# Fitting a Minibinder to a STAS-like Domain

A site that combines nonpolar side chains, open backbone and charged groups poses a problem of balance. A binder must cover the nonpolar surface while giving new partners to the polar groups it separates from water. The STAS-like domain-containing protein of Clostridioides difficile presented such a site to a 94-residue minibinder.

Target sequence: MWKIFRNKTIRKKIRTDIINSIKKGEKVIFDFNGVSIISNSFADECFGKILEEMELQTLVNNTEFKDTNDNIRIIIKSVLRKY

Starting binder sequence: SKTVYLDLVVEREDAAGNIVIFVIQVEFDLDTGEARFVANPNSGILTFTDESGDVVLVAKVNKDGDIELFEASDPSDRVTITKDELREIALEEQ

Here is the predicted structure of the unmutated complex.
């Protein structure tokens, strides 16, 4: 089943889907294949703001970040550290 | 030219039942309506592989300028983002 998220208002929908999946005990995989860079704003809206609703350890234990380059890992760590 | 860079976020369930979230980065020209994949700008095709190296997902720009995403094992299982939808997204990201 496919969902495509196309703008800023839909980024809250992505967070909601991630949170609901984790609550159901499902693993969420973030695949960065072919992605060289993301903005801090994108990373905060999709991943950082999840930490307003759950503990970091819960997020880390139920997610996987695949095919990240060093820049993406730095941005994600920076965004998650703010919480 | 008026080029806008888009992050298209795609959610898919894999064969194991995991929720997989992809980002497809697209360069969209507001004047011509042409879309190109940032990861492969000279090709209208982007592929995603599993851990075995098998292609599981294909993204392509069709002749109408739409982006099609489909399962490699079942190409009828697909979703299309039209050129008009891409333009709308691009204007919102401005």

All structures and binding effects here were model predictions, and experiments might show otherwise.

Initially, the binder's first strand paired with the backbone of target Lys3 and Phe5, and its second with that of target Lys27, Ile29 and Asp31. Later strands gathered around target Trp2 and Ile4. A script chose the mutations, and each variant was compared with the reference, meaning the best design up to that point. Residues belong to the binder unless identified as the target's.

## Variant 1

With p.Glu11Tyr/p.Phe70Met/p.Val79Tyr/p.Glu92His, the binder's affinity was predicted to fall. Glu11 had paired with the backbone of target Lys3, and Val79, in the seventh strand, had rested against target Trp2 and Ile4. Phe70 and Glu92 had been peripheral. Tyrosine may have crowded either of the first two sites, but the variant could not be placed reliably on the target, leaving the cause uncertain. The starting design remained the reference.

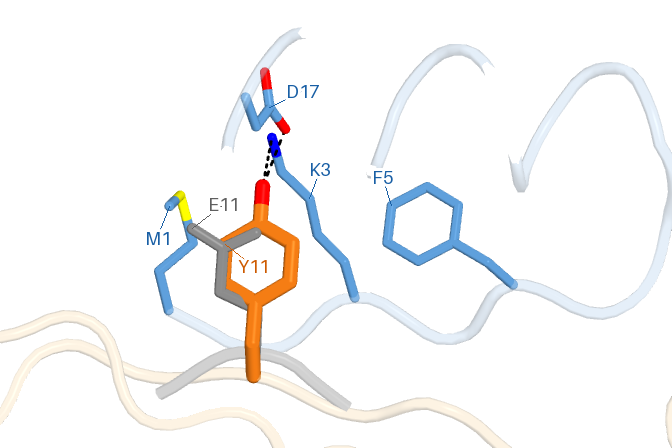
The p.Glu11Tyr mutation, with the old side chain gray, the new one orange, and target Met1, Lys3, Phe5 and Asp17 blue. Here and below, any dashes link polar atoms that lie close in one sampled model; the description keeps to bonds found in a majority of the models.

## Variant 2

In the p.Val23Ile variant, modelled binding was stronger than in the reference. Val23, in the second strand, had lain against target Val35 and Phe42. Isoleucine kept these neighbours and also reached target Phe32. Its extra carbon probably filled nonpolar space while preserving the β-branched shape that suits a strand. This variant became the reference.

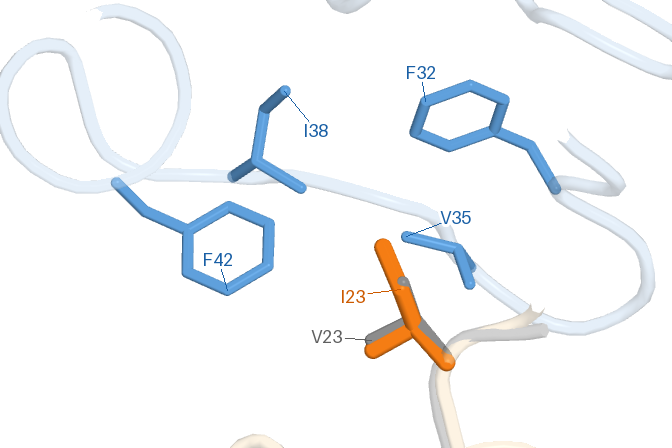
The p.Val23Ile mutation among target Phe32, Val35, Ile38 and Phe42.

## Variant 3

With p.Asp14Leu/p.Phe70Thr in place, the binder was expected to bind about as well as before. First-strand Asp14 had only grazed target Ile29, and leucine found no lasting partner. Position 70, in the sixth strand, stayed at the fringe of target Trp2. Other contacts shifted both ways, with Glu11 gaining a salt bridge to target Lys3 and Glu71 leaving target Trp2. Neither mutation was kept.

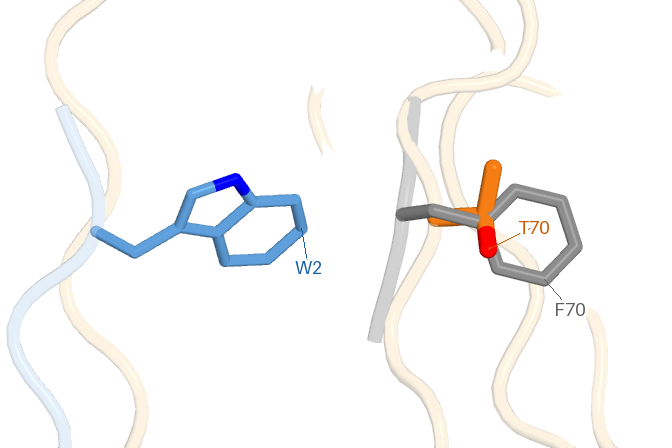
The p.Phe70Thr mutation beside target Trp2.

## Variant 4

Introducing p.Val9Gln/p.Ala39Gly/p.Ile81Trp/p.Glu93Trp sharply lowered predicted affinity. First-strand Val9 had nestled among target Phe5, Ile14 and Phe42, while Ala39, Ile81 and Glu93 had met target Gly34, Ile4 and Lys8, respectively. A polar amide in the nonpolar cluster was a plausible liability, as was tryptophan's bulk at position 81. No dependable complex emerged to distinguish these explanations, and the set was discarded.

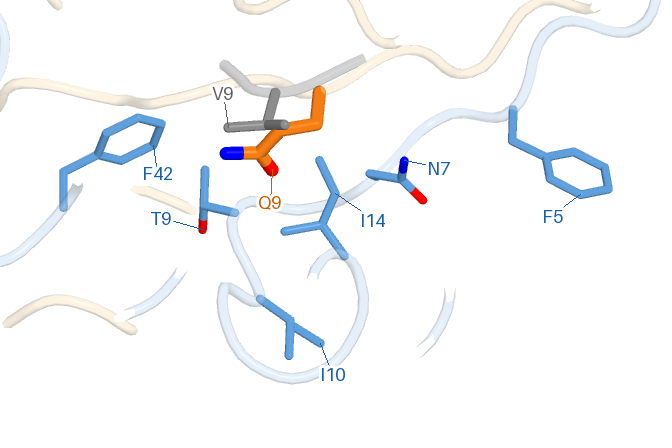
The p.Val9Gln mutation with nearby target residues, including Phe5, Ile14 and Phe42.

## Variant 5

When the binder carried p.Glu11Val/p.Leu57Phe/p.Glu71Trp/p.Ile89Asp, its computed affinity fell. Val11 kept the backbone bond to target Lys3 and removed a negative charge near target Asp17. Both new aromatic residues still met target Trp2, and Asp89 added a salt bridge to target Arg6. However, Val9, Ile23 and Ile81 lost their packing against target Phe5, Val35 and Ile4, respectively. These nonpolar losses may have outweighed the electrostatic gains, and the reference stood.

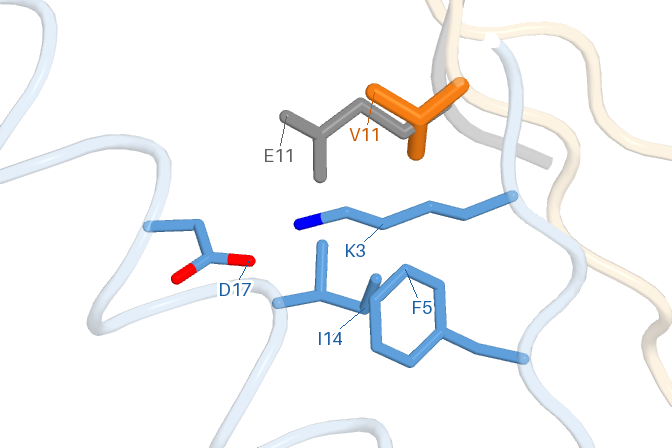
The p.Glu11Val mutation near target Lys3, Phe5, Ile14 and Asp17.

## Variant 6

In the p.Glu93Leu variant, predicted binding was about as strong as in the reference. Both side chains leaned on target Lys8 from the binder's terminal helix, and Glu92 gained a hydrogen bond to that lysine through its backbone. The charge at position 93 apparently contributed little. Leucine was not adopted.

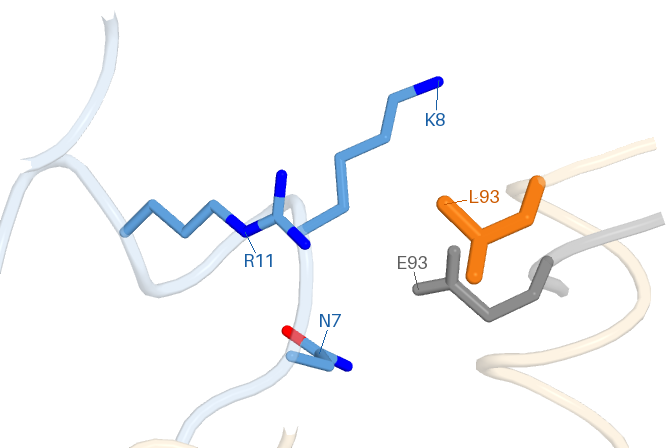
The p.Glu93Leu mutation alongside target Asn7, Lys8 and Arg11.

## Variant 7

With p.Ile21Gly/p.Ala39Leu/p.Leu57Met/p.Ile81Val in place, the binder was expected to bind far worse. Second-strand Ile21 had covered target Ile18 and Phe30 while pairing with the backbone of target Ile29 and Asp31. Glycine, flexible and lacking a side chain, could have undermined both roles. The other mutations altered residues touching target Gly34, Trp2 and Ile4, however, and no trustworthy arrangement was found to apportion blame. All were dropped.

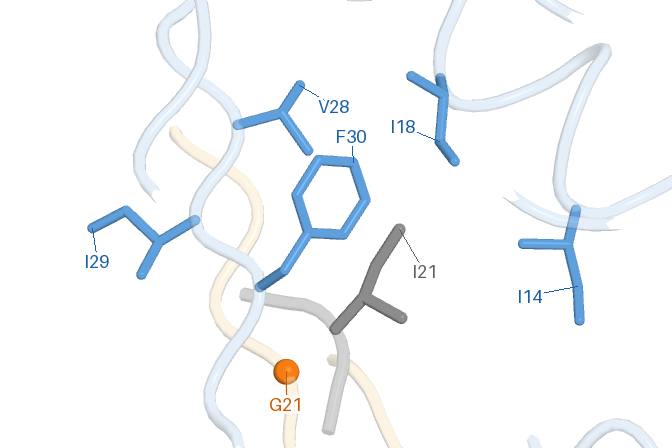
The p.Ile21Gly mutation, overlaid on the earlier design's pose, near target Ile14, Ile18, Val28, Ile29 and Phe30.

## Variant 8

Introducing p.Asp77Leu left predicted affinity essentially unchanged. This loop aspartate had formed a hydrogen bond with target Trp2, whereas leucine merely brushed it. The bond therefore seemed dispensable, perhaps because water competes for such polar groups. The reference kept Asp77.

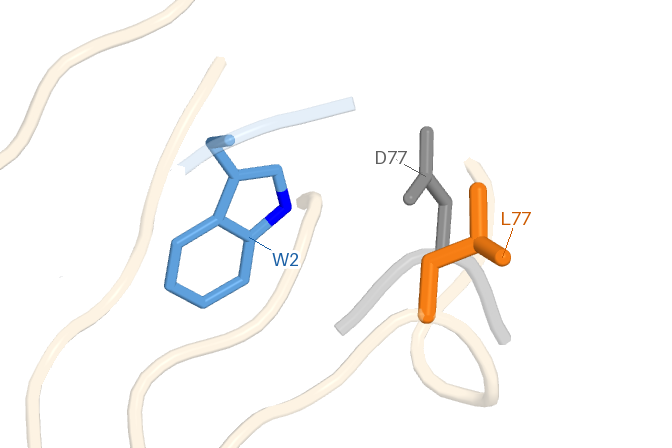
The p.Asp77Leu mutation next to target Trp2.

## Variant 9

When the binder carried p.Arg12Ser/p.Asn18Thr/p.Gln25Tyr/p.Phe70Trp, its modelled affinity fell steeply. In the second strand, Gln25 had touched target Val35 and hydrogen-bonded to the backbone of target Ile37, while Asn18 had met target Ile29. Arg12 and Phe70 had only skimmed the target's N-terminus. A rigid tyrosine may have been unable to replace glutamine's amide, but without a reliable structure this remained conjecture. The set was rejected.

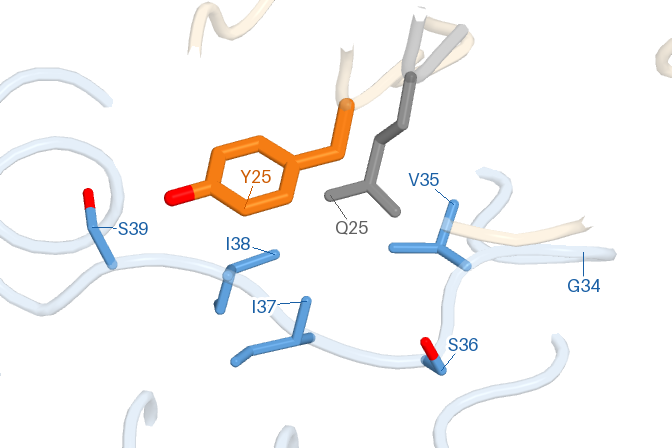
The p.Gln25Tyr mutation beside the target segment from Gly34 to Ser39.

## Variant 10

In the p.Leu69Phe variant, computed binding was weaker than in the reference. Sixth-strand Leu69 had spanned target Trp2 and Ile4, but phenylalanine retained only the latter, and Asp77 lost its hydrogen bond to target Trp2. Since that bond had seemed dispensable in variant 8, a poor fit of the larger, flat ring was the likelier explanation. New packing elsewhere did not compensate, and leucine stayed.

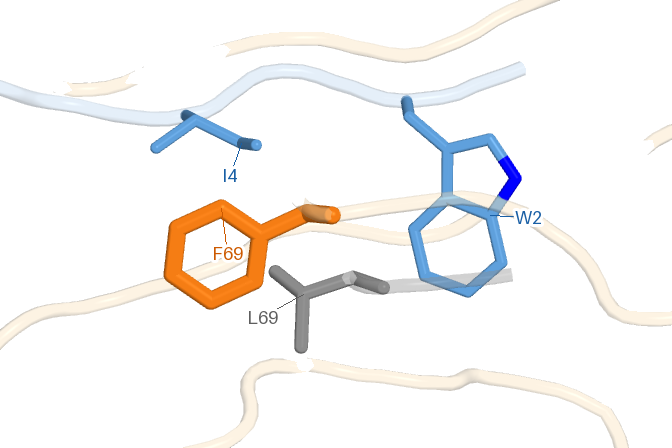
The p.Leu69Phe mutation with target Trp2 and Ile4.

## Variant 11

With p.Ile19Lys/p.Val20Ile in place, the binder was predicted to bind much as before. Lys19 preserved the second strand's backbone pairing and added packing and a hydrogen bond with target Ser21. Ile20, like valine, rested on target Ile29. The cost of shielding lysine from water may have offset its new contacts, although neither mutation was tested alone. The pair was not retained.

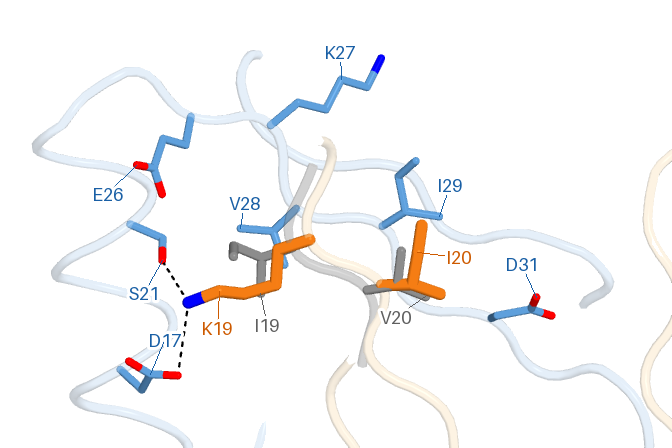
The p.Ile19Lys/p.Val20Ile mutations near target residues including Ser21, Lys27 and Ile29.

## Variant 12

Introducing p.Ile19Leu raised predicted affinity. Isoleucine had engaged the target through backbone bonds to its Lys27 and Ile29. Leucine kept these and also settled against target Asp17, Ile18, Ser21 and Val28. Moving the branch point outward probably let it reach the target helix without the charge that lysine had brought. This variant became the reference.

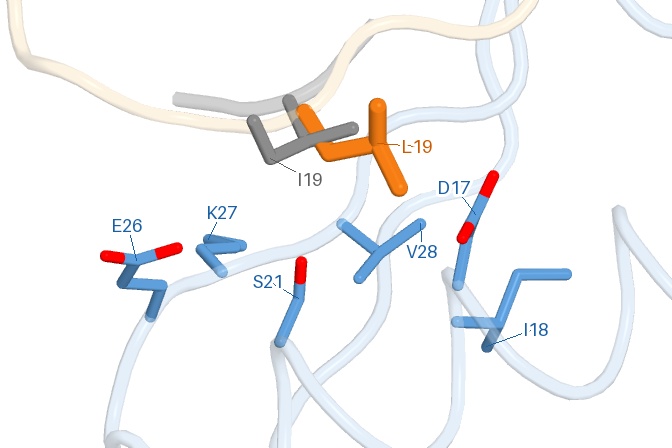
The p.Ile19Leu mutation among target residues including Asp17, Ile18, Ser21 and Val28.

## Variant 13

When the binder carried p.Ile89Tyr/p.Glu92His, its computed affinity held roughly steady. Within the helix, tyrosine took over isoleucine's contact with target Arg6, while histidine gave up glutamate's hydrogen bond to target Asn7. Some packing on target Trp2 and Asn33 also disappeared. The contacts did not explain why these losses were tolerated. The reference was unchanged.

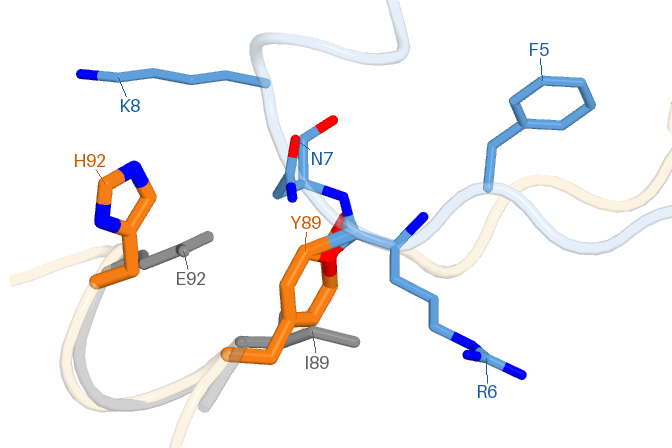
The p.Ile89Tyr/p.Glu92His mutations alongside target Phe5, Arg6, Asn7 and Lys8.

## Variant 14

In the p.Phe70Thr variant, modelled binding was about as strong as in the reference. The smaller threonine lost phenylalanine's glancing contact with target Trp2, while Glu11 gained one with target Ile14. Together with variant 3, this suggested that position 70 mattered less than its neighbour Leu69. The mutation was set aside.

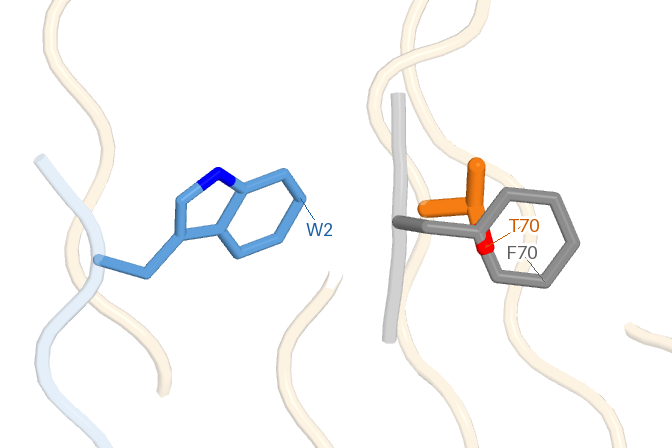
The p.Phe70Thr mutation and target Trp2.

## Variant 15

With p.Asp7Asn/p.Glu13Arg in place, the binder was expected to bind better. Both positions lay in the first strand. Asn7 kept aspartate's contact with target Phe42 but carried no charge beside the ring. Glu13 had scarcely reached target Met1, whereas the long, positive arginine formed a hydrogen bond with target Ser21 and a salt bridge with target Glu26. Either mutation could have supplied the gain, and both entered the reference.

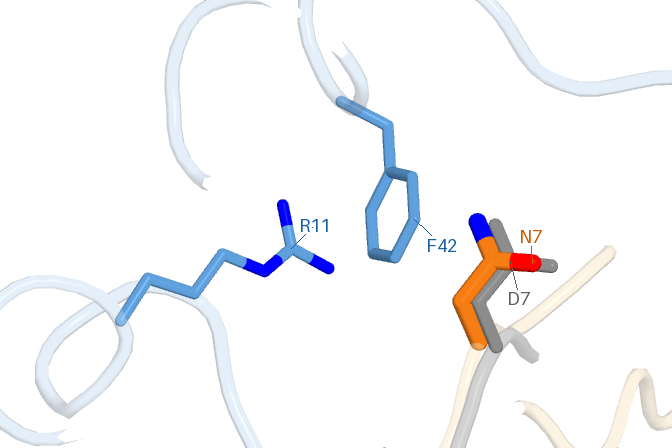
The p.Asp7Asn mutation near target Arg11 and Phe42.

## Variant 16

Introducing p.Glu11Pro/p.Ala16Ser/p.Leu46Gln/p.Asp64Asn raised modelled affinity. Proline, lacking both an amide hydrogen and a charge, surrendered Glu11's backbone bond and salt bridge to target Lys3. In exchange, it fitted against target Lys3 and Ile14 and removed the like charge near target Asp17.

Fourth-strand Gln46 bonded to the backbone of target Asn33, where leucine had made no lasting contact, while loop positions 16 and 64 stayed off the interface. Backbone pairing also shifted, with Ile23 gaining target Asp31 and Leu19 losing target Lys27. Pro11 and Gln46 were plausible contributors, but neither was isolated. The whole set was carried forward.

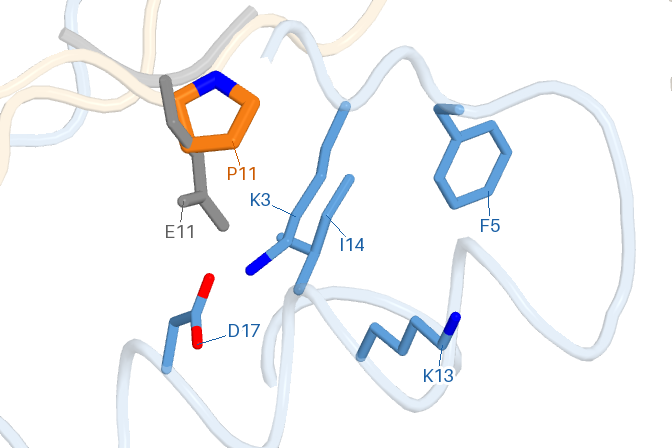
The p.Glu11Pro mutation among target Lys3, Phe5, Lys13, Ile14 and Asp17.

## Variant 17

When the binder carried p.Arg12Ala, its predicted affinity fell. First-strand Arg12 had lain against target Trp2, which alanine no longer reached, and Asp77's hydrogen bond to that residue also vanished. Arginine's long chain and flat, positive tip suit an aromatic neighbour, so losing this cover probably explained the decline. Arginine was retained.

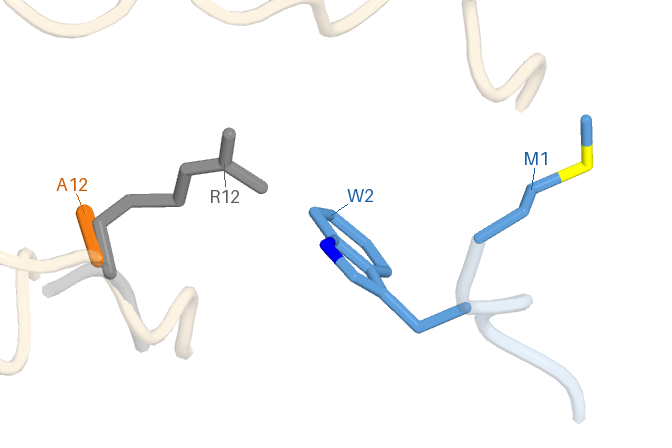
The p.Arg12Ala mutation beside target Met1 and Trp2.

## Variant 18

In the p.Val20Tyr/p.Val38Asp/p.Ala39Asn/p.Arg78Leu variant, computed binding was weaker than in the reference. Tyr20 and Asn39 preserved contacts with target Ile29 and Gly34, respectively, and loop residue Asp38 gained a hydrogen bond to target Ser36. However, target Trp2 lost its contacts with Arg12 and Asp77 and its slight touch with position 78, while Pro11 left target Lys3. A looser hold on the target's N-terminus may have outweighed the gains. The set was not kept.

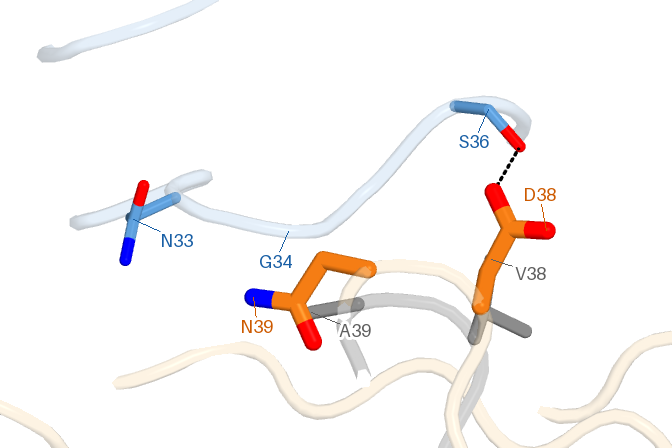
The p.Val38Asp/p.Ala39Asn mutations near target Asn33, Gly34 and Ser36.

## What the target asked of a binder

The best design was variant 16, which was predicted to bind far better than the starting design. It had accumulated p.Asp7Asn/p.Glu11Pro/p.Glu13Arg/p.Ala16Ser/p.Ile19Leu/p.Val23Ile/p.Leu46Gln/p.Asp64Asn.

Final binder sequence: SKTVYLNLVVPRRDASGNLVIFIIQVEFDLDTGEARFVANPNSGIQTFTDESGDVVLVAKVNKNGDIELFEASDPSDRVTITKDELREIALEEQ

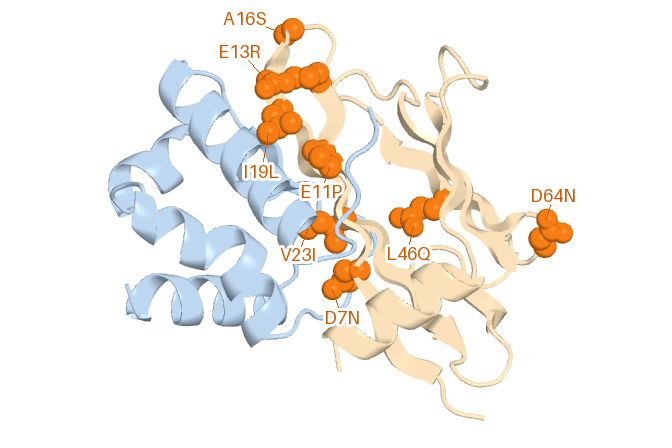
The final complex, with the target pale blue, the binder pale orange and side chains that differ from the start as orange spheres.

The predictions favored two strands that paired with the target's backbone and presented aliphatic side chains to its nonpolar surface. Leu19 and Ile23 had the clearest support, each having been tested alone. Val9 and Ile21 completed this patch, and the amide of Gln25 bonded to the adjoining target loop, although evidence for these three came only from contacts and combined mutations.

Around target Trp2 and Ile4, the predictions favored leucine over phenylalanine at position 69 and arginine over alanine at 12, with Leu57, Val79 and Ile81 supplying further nonpolar cover. As parts of combined changes, they also favored positive Arg13 near target Glu26, uncharged Asn7 and Pro11, and Gln46 as a partner for the target's backbone. Positions 70, 77 and 93 tolerated the single replacements tried.

The patterns to avoid, by inference from these models, were polar residues or glycine in the core of the nonpolar patch, added bulk at already fitted sites, and new polar bonds gained at the expense of established packing.